Designing a minibinder against a DUF2620 protein

The target is a DUF2620 domain-containing protein from Gammaproteobacteria.

Target sequence: MMKKIGIAGLQREQIKTLIELTAPGEFECHILSDMDAAMKVKTGDLDYYIGACNTGAGAALSMAIAIIGYNKSATIAKPGIKAKPEQITQFIAEGKVAFGLSVEHVEHAVPLLISQLR

Starting binder sequence: SPEELFEALEELLEEIEEAIEVEENPENLEFLINARRLTRINIEEFEGMGPEDGAQVRVFIRFVRRRMRQ

Structure prediction before any mutation:
Amino acid sequence: MMKKIGIAGLQREQIKTLIELTAPGEFECHILSDMDAAMKVKTGDLDYYIGACNTGAGAALSMAIAIIGYNKSATIAKPGIKAKPEQITQFIAEGKVAFGLSVEHVEHAVPLLISQLR
Amino acid sequence: SPEELFEALEELLEEIEEAIEVEENPENLEFLINARRLTRINIEEFEGMGPEDGAQVRVFIRFVRRRMRQ
């Protein structure tokens, strides 16, 4: 069964392209508003939420946290702080399904995240 | 404007903190505590926000206020 990702926030087309390059044909990507993507993750219509903003947490993840839950959400990269593969592994093991990141790290962080979600 | 967004976040934080003090329903209290945390994060991150970040945060503010009316 193909997993489904809601993509919200900034640089959504670039994020979609990176997912498709990293894991060709393995994910169904939906570019949606943050509210619609978060609601669909909550209902099970999407498996994951990915949102980028300039800060990595508040703007992209506020709606996701409010709808899906704080314990299901994590920031994987912040301004000046790249994603850490071992931290992503831990978040996935904890059941995180909503991921926020700073736009400056999209090209590095998205492949790392997707390689672990595939 | 950026100044209006920052003021709205500070006002929302005050509204949430007042609501927390009188809320008796556990589910509503859990929502308010989560909303307080998110509002504080957005205040801390305000200086790093661009225009599109601000638009997303305004949606969040309206969502919290609407939920608090219920």

All structures and outcomes here are computed, not measured, with each effect judged by comparing predicted interfaces.

Round 1. What does D53→E/F63→A do to the starting binder, our initial parent sequence? Binder D53 hydrogen-bonds to target N54, and binder F63 rests against target M63, A66 and I67.

Prediction: The variant is predicted to bind worse, with no reliable placement on the target. Alanine may leave a hydrophobic patch uncovered, or the longer glutamate may misalign the hydrogen bonds.

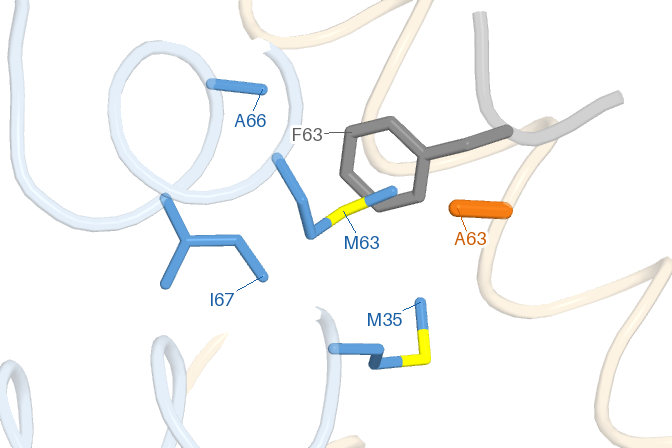
F63→A is shown with the old side chain in gray, the new one in orange, and target M35, M63, A66 and I67 in blue. Each close-up shows one of several predicted models, with close polar atoms joined by dashes; the text goes by what most predictions agree on, which may be fewer bonds.

Round 2. How does I41→L/E52→K/D53→Q/V57→I fare? Binder I41 grazes target A57 and G58, while binder E52, D53 and V57 meet target L10, N54 and A59, respectively.

Prediction: Predicted affinity falls, and the binding geometry becomes uncertain. Reversing one negative charge and removing its neighbor may matter more than the conservative hydrophobic replacements.

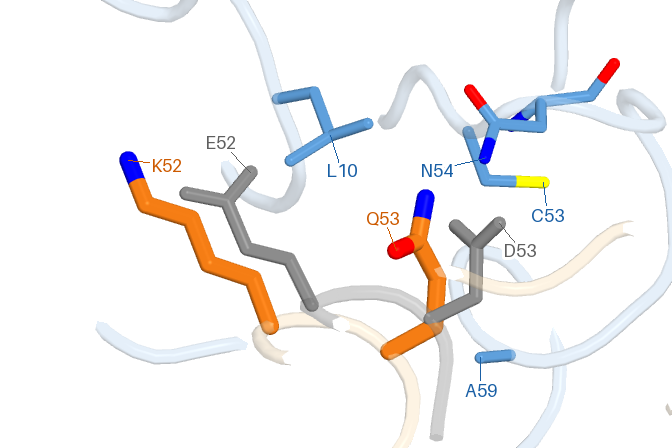
D53→Q and E52→K appear with target L10, C53, N54 and A59.

Round 3. Binder R37, in the second helix, lies against target Y70. What follows from R37→H alone?

Prediction: This design is predicted to bind worse and cannot be placed with confidence. In this setting, the shorter histidine may reach the tyrosine less easily than flexible arginine does.

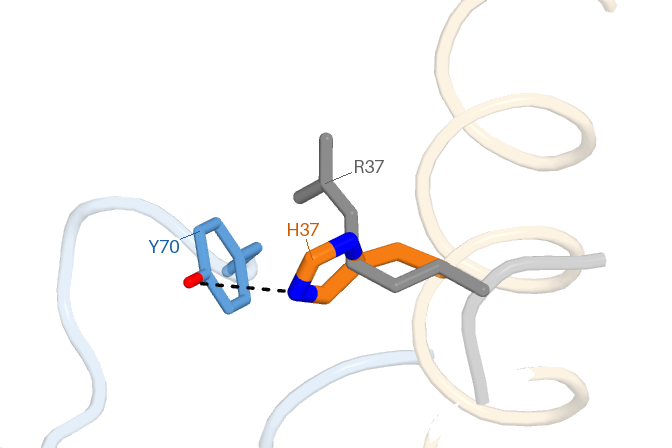
R37→H is shown beside target Y70.

Round 4. What about N34→S/N42→Q/E45→Q/F63→R? Binder N34 brushes target I65, A66 and Y70, binder N42 and E45 hydrogen-bond to target S62 and T55, respectively, and binder F63 covers the hydrophobic patch.

Prediction: Modelled affinity falls, leaving no dependable structure to inspect. Putting charged arginine against nonpolar side chains is one plausible cost.

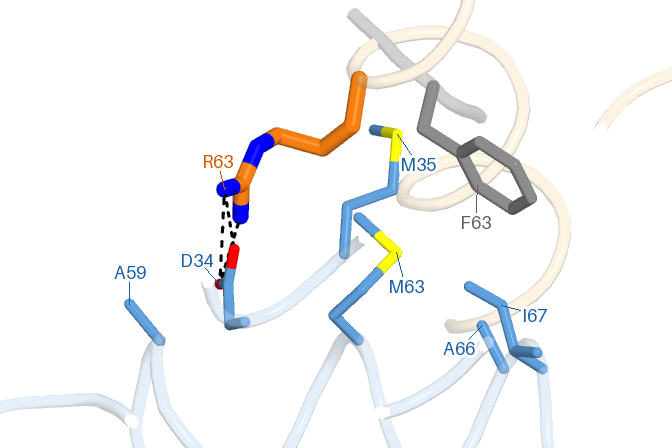
F63→R appears with target D34, M35, A59, M63, A66 and I67.

Round 5. What is the effect of P2→D/E45→N/Q56→F/F63→A? Binder P2 makes no lasting target contact, whereas binder E45, Q56 and F63 touch target T55, A59 and M63, respectively.

Prediction: The binder is predicted to bind worse, its position unresolved. Both variants carrying F63→A have fared poorly, though shortening binder E45 could also break hydrogen bonds.

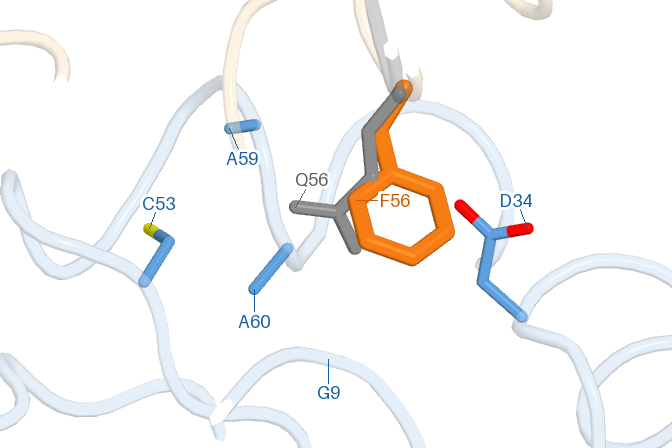
Q56→F, overlaid on the parent's pose, appears with target G9, D34, C53, A59 and A60.

Round 6. Binder E45 hydrogen-bonds to target T55 and the backbone of target G58, and binder F63 sits on the hydrophobic patch. How does the target respond to E45→Y/F63→W?

Prediction: Predicted affinity falls, and no clear binding mode emerges. Tyrosine probably cannot reproduce the carboxylate's hydrogen bonds, and tryptophan may be too broad for the patch.

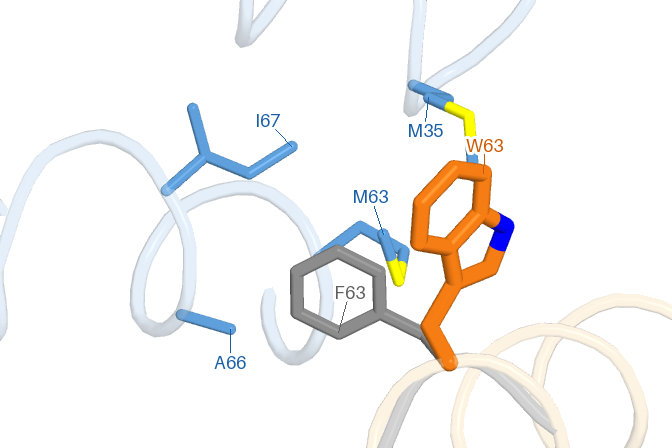
F63→W, overlaid on the parent's pose, appears with target M35, M63, A66 and I67.

Round 7. What comes of L38→H/G50→T/Q56→Y/F63→I? Binder L38 contacts target S62, I65 and A66, and the binder's loop residue G50 skims target N54. Binder Q56 and F63 meet target A59 and the hydrophobic patch, respectively.

Prediction: The result is predicted to bind worse, with its orientation in doubt. Polar histidine may suit the largely nonpolar surface poorly, but any of these replacements could contribute.

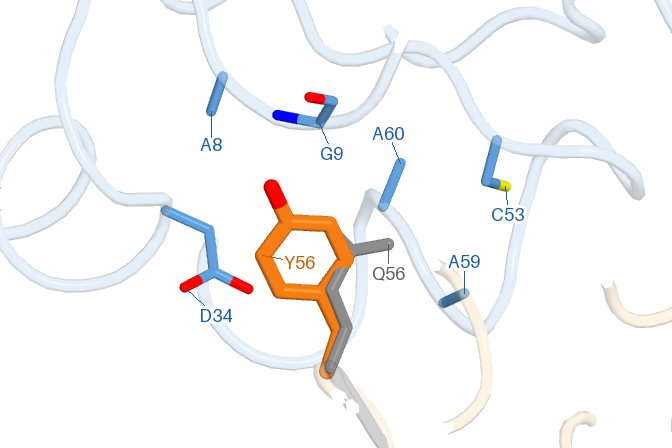
Q56→Y, overlaid on the parent's pose, appears with target A8, G9, D34, C53, A59 and A60.

Round 8. How does R37→K/I41→K/D53→I/Q56→V compare? In order, the outgoing binder residues touch target Y70, A57 (lightly), N54 and A59.

Prediction: Computed affinity falls, and the contacts cannot be read reliably. Isoleucine's side chain cannot hydrogen-bond to target N54, which is a likely part of the cost.

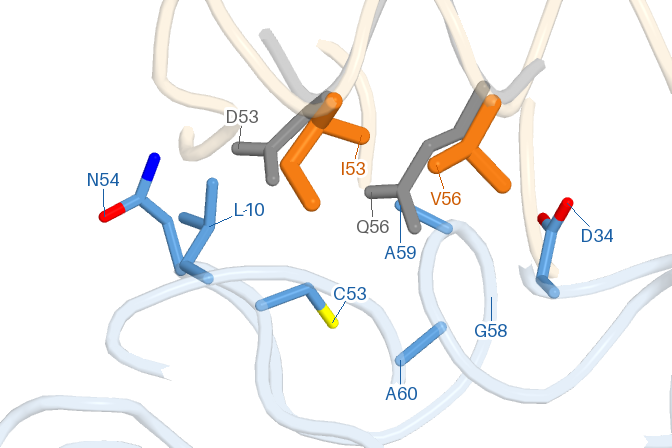
Q56→V and D53→I, overlaid on the parent's pose, appear with target L10, D34, C53, N54, G58, A59 and A60.

Round 9. Binder I61, in the third helix, has no consistent contact with the target. What does I61→V do?

Prediction: Predicted affinity is about the same. Valine makes no regular contact either, so the missing carbon probably matters little. The starting design remains the parent sequence.

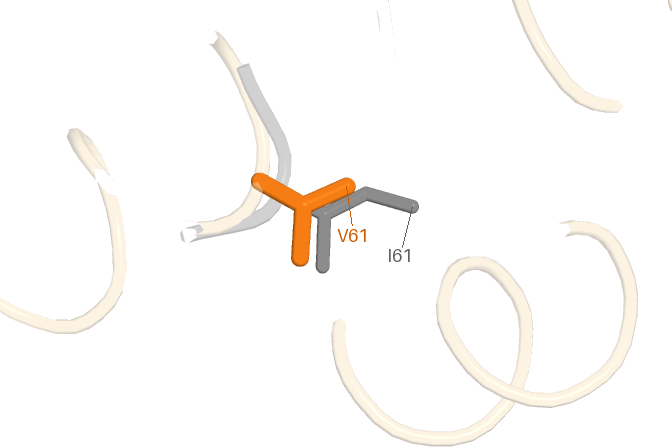
I61→V is shown with no target residue near enough to draw.

Round 10. What happens with L38→H/N42→Y/F60→T/F63→K? Together, the outgoing binder residues cover target G58 and the helical residues S62, M63, I65, A66 and I67.

Prediction: This combination is predicted to bind worse and finds no convincing pose. Trading leucine and both phenylalanines for polar or charged residues plausibly strips hydrophobic cover from the target helix.

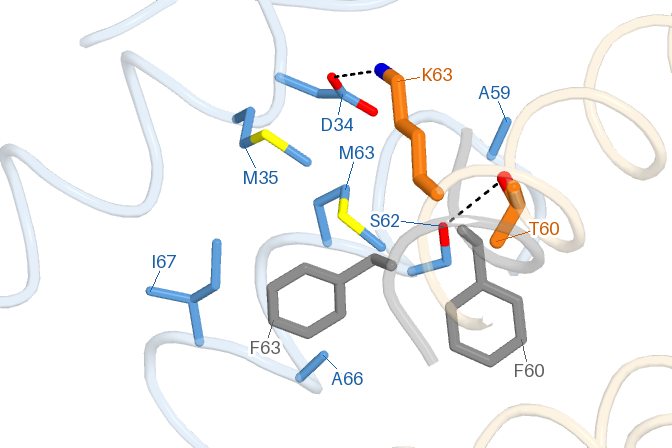
F63→K and F60→T appear with target D34, M35, A59, S62, M63, A66 and I67.

Round 11. What about R37→H/G54→F/Q56→R/F60→Y? Binder R37 touches target Y70, binder Q56 meets target A59, and binder F60 lies on target S62 and M63. Binder G54 has no regular partner on the target.

Prediction: Predicted affinity rises sharply, and this becomes the parent sequence. Binder R56 still touches target A59, and adds a salt bridge to target D34 and hydrogen bonds to target Y49 and the A52 backbone. Binder Y60 meets target S62 and A66, binder H37 stays on target Y70, and binder F54 makes no lasting contact. Elsewhere, binder N34 gains contact with target G69 and a hydrogen bond to the target's Y70 backbone.

Arginine's reach and charge offer the likeliest explanation, though this round cannot isolate them. Notice that R37→H, unfavorable alone, is carried forward with the rest.

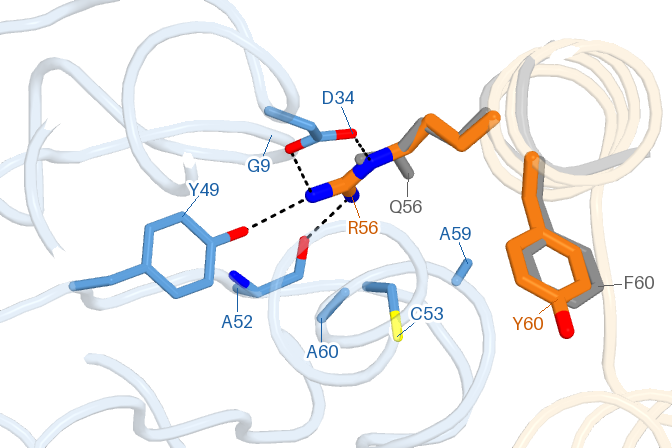
Q56→R and F60→Y appear with target G9, D34, Y49, A52, C53, A59 and A60.

Round 12. Binder R56 now engages target D34, Y49, A52 and A59. What is the effect of R56→V?

Prediction: The variant is predicted to bind far worse. Valine keeps only the contact with target A59, and binder N42 also loses its hydrogen bond to target S62. This single replacement supports the idea that arginine's polar network anchors the interface.

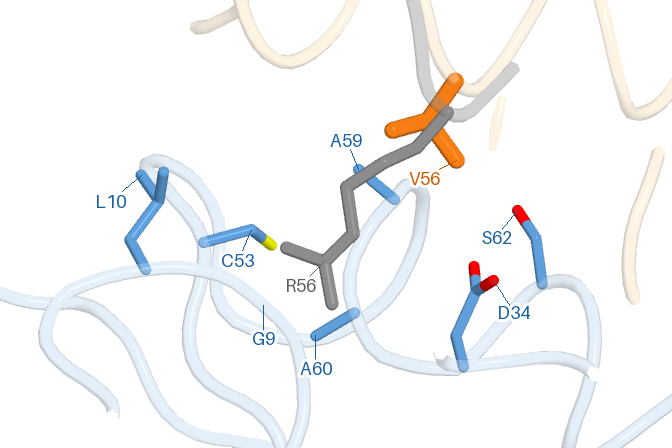
R56→V appears with target G9, L10, D34, C53, A59, A60 and S62.

Round 13. Binder G48, at the end of the second helix, only grazes target N54 and T55. How does G48→D fare?

Prediction: Predicted affinity falls steeply. Aspartate makes the same faint contacts, which do not explain the drop. Binder I41 leaves target A57, and binder N42 loses its bond to target S62, so the helix may sit differently without glycine.

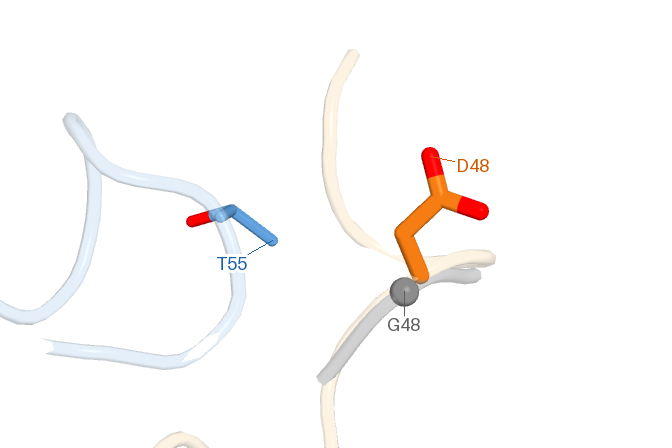
G48→D is shown beside target T55.

Round 14. Binder N34 rests on target I65 and G69 and hydrogen-bonds to the backbone of target Y70. What follows from N34→E?

Prediction: There is a large fall in modelled affinity. Glutamate only brushes those residues, the hydrogen bond disappears, and binder L38 and I41 lose contacts too. The site seems to suit a short, neutral amide, which can donate hydrogen bonds as well as accept them.

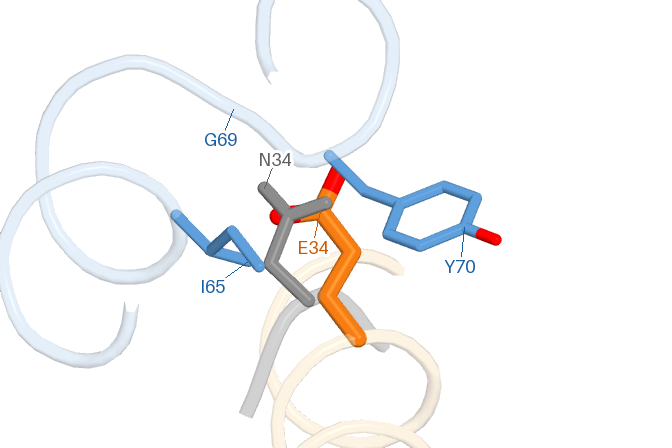
N34→E appears with target I65, G69 and Y70.

Round 15. What does H37→Q/L38→F/I41→A/D53→N do? Binder L38 contacts target G58, L61, S62 and I65, while binder H37, I41 and D53 meet target Y70, A57 and N54, respectively.

Prediction: The design is predicted to bind much worse, with no trustworthy placement. Phenylalanine may crowd the target helix, although its effect cannot be separated from the others.

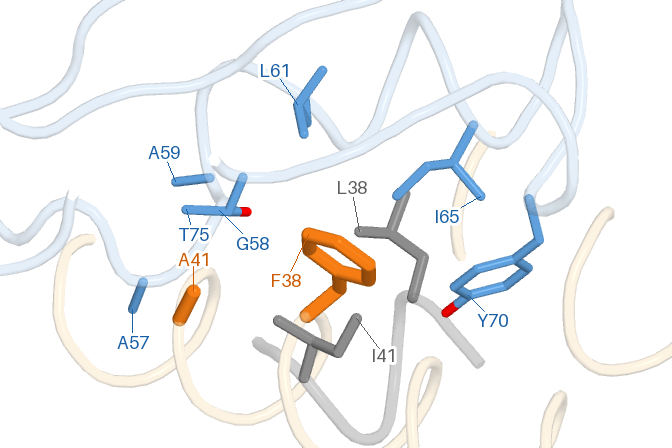
L38→F and I41→A appear with target A57, G58, A59, L61, I65, Y70 and T75.

Round 16. Binder N42 touches target G58 and hydrogen-bonds to target S62, and the binder's loop residue M49 just reaches target T55. What comes of N42→D/M49→F?

Prediction: The pair is predicted to bind far better, and both replacements enter the parent sequence. Binder F49 settles against target T55, and binder V57 regains contact with target A59. Binder D42 stays on target G58 without the hydrogen bond, and binder E52 loses a salt bridge to target R12. Firmer packing by the rigid ring may outweigh these losses, but neither replacement is tested alone.

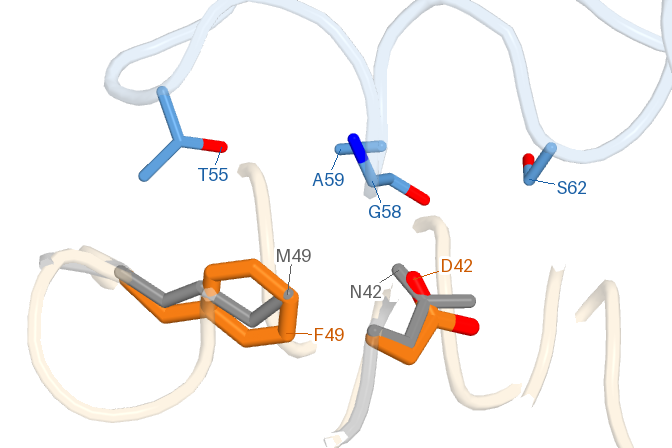
N42→D and M49→F appear with target T55, G58, A59 and S62.

Round 17. Binder L38 now lies against target L61, S62 and I65. What happens with L38→A?

Prediction: Predicted affinity rises, and alanine joins the parent sequence. It still touches target S62 and I65. Around it, binder N34 gains contact with target A66, binder D42 hydrogen-bonds to target S62, and binder E45 bonds to the backbone of target A57. A smaller side chain probably lets the helix sit closer, bringing its neighbors within reach of their partners.

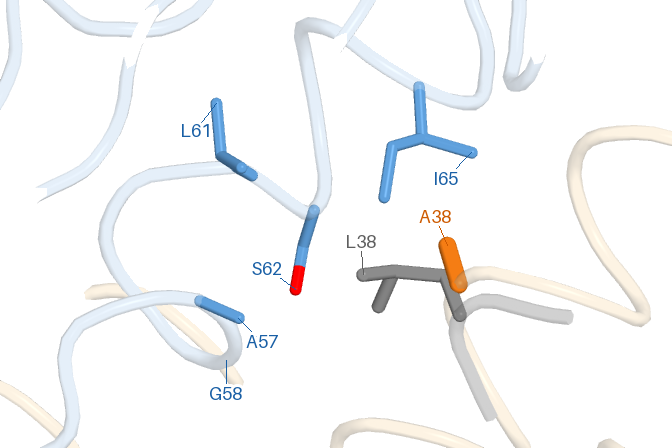
L38→A appears with target A57, G58, L61, S62 and I65.

Round 18. Binder D42 touches target G58 and hydrogen-bonds to target S62. How does D42→L compare?

Prediction: Predicted affinity is essentially unchanged, so the parent sequence keeps aspartate. Leucine rests against both target residues without a hydrogen bond, suggesting that packing can substitute for polar contact here.

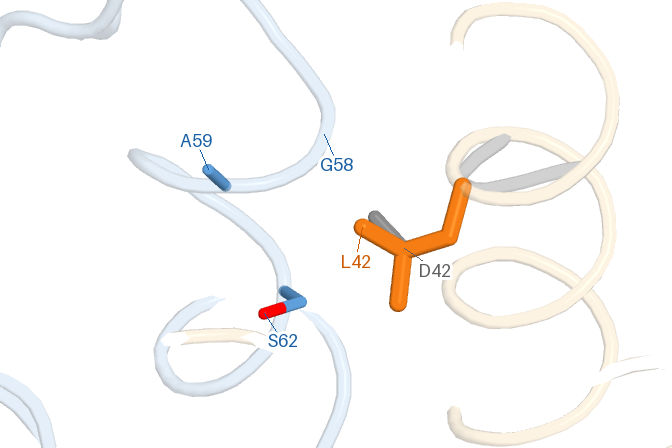
D42→L appears with target G58, A59 and S62.

The best design overall comes from round 17. It carries R37→H/L38→A/N42→D/M49→F/G54→F/Q56→R/F60→Y, has a confidently modelled interface, and is predicted to bind far better than the starting design.

Final sequence: SPEELFEALEELLEEIEEAIEVEENPENLEFLINARHATRIDIEEFEGFGPEDFARVRVYIRFVRRRMRQ

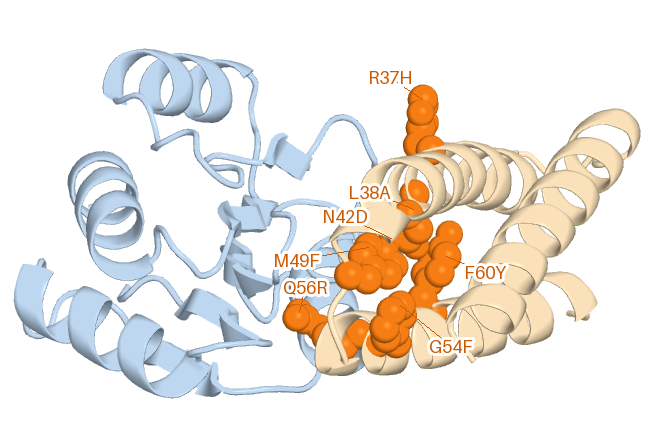
The whole final complex is shown with the target in pale blue, the binder in pale orange, and side chains that differ from the start as orange spheres.

Taken together, the predictions favor a binder whose second and third helices combine polar anchors with close packing. The clearest preferences, each backed by a single replacement, are long, positive arginine at binder position 56 to reach target D34, asparagine at binder position 34 for the backbone of target Y70, small alanine at binder position 38 against the target helix, and glycine over aspartate at binder position 48.

With less certainty, since the evidence comes from combined replacements, they favor acidic hydrogen-bond acceptors at binder positions 45 and 53, facing the target loop around N54 and T55. Aromatic rings appear to suit binder position 49, on target T55, and binder positions 60 and 63, around target M63. Binder position 42 accepts either aspartate or leucine.

The predictions argue against shortening binder R56 to valine, placing acidic residues at binder positions 34 or 48, and probably adding bulk at binder position 38 or giving up binder F63 on the hydrophobic patch.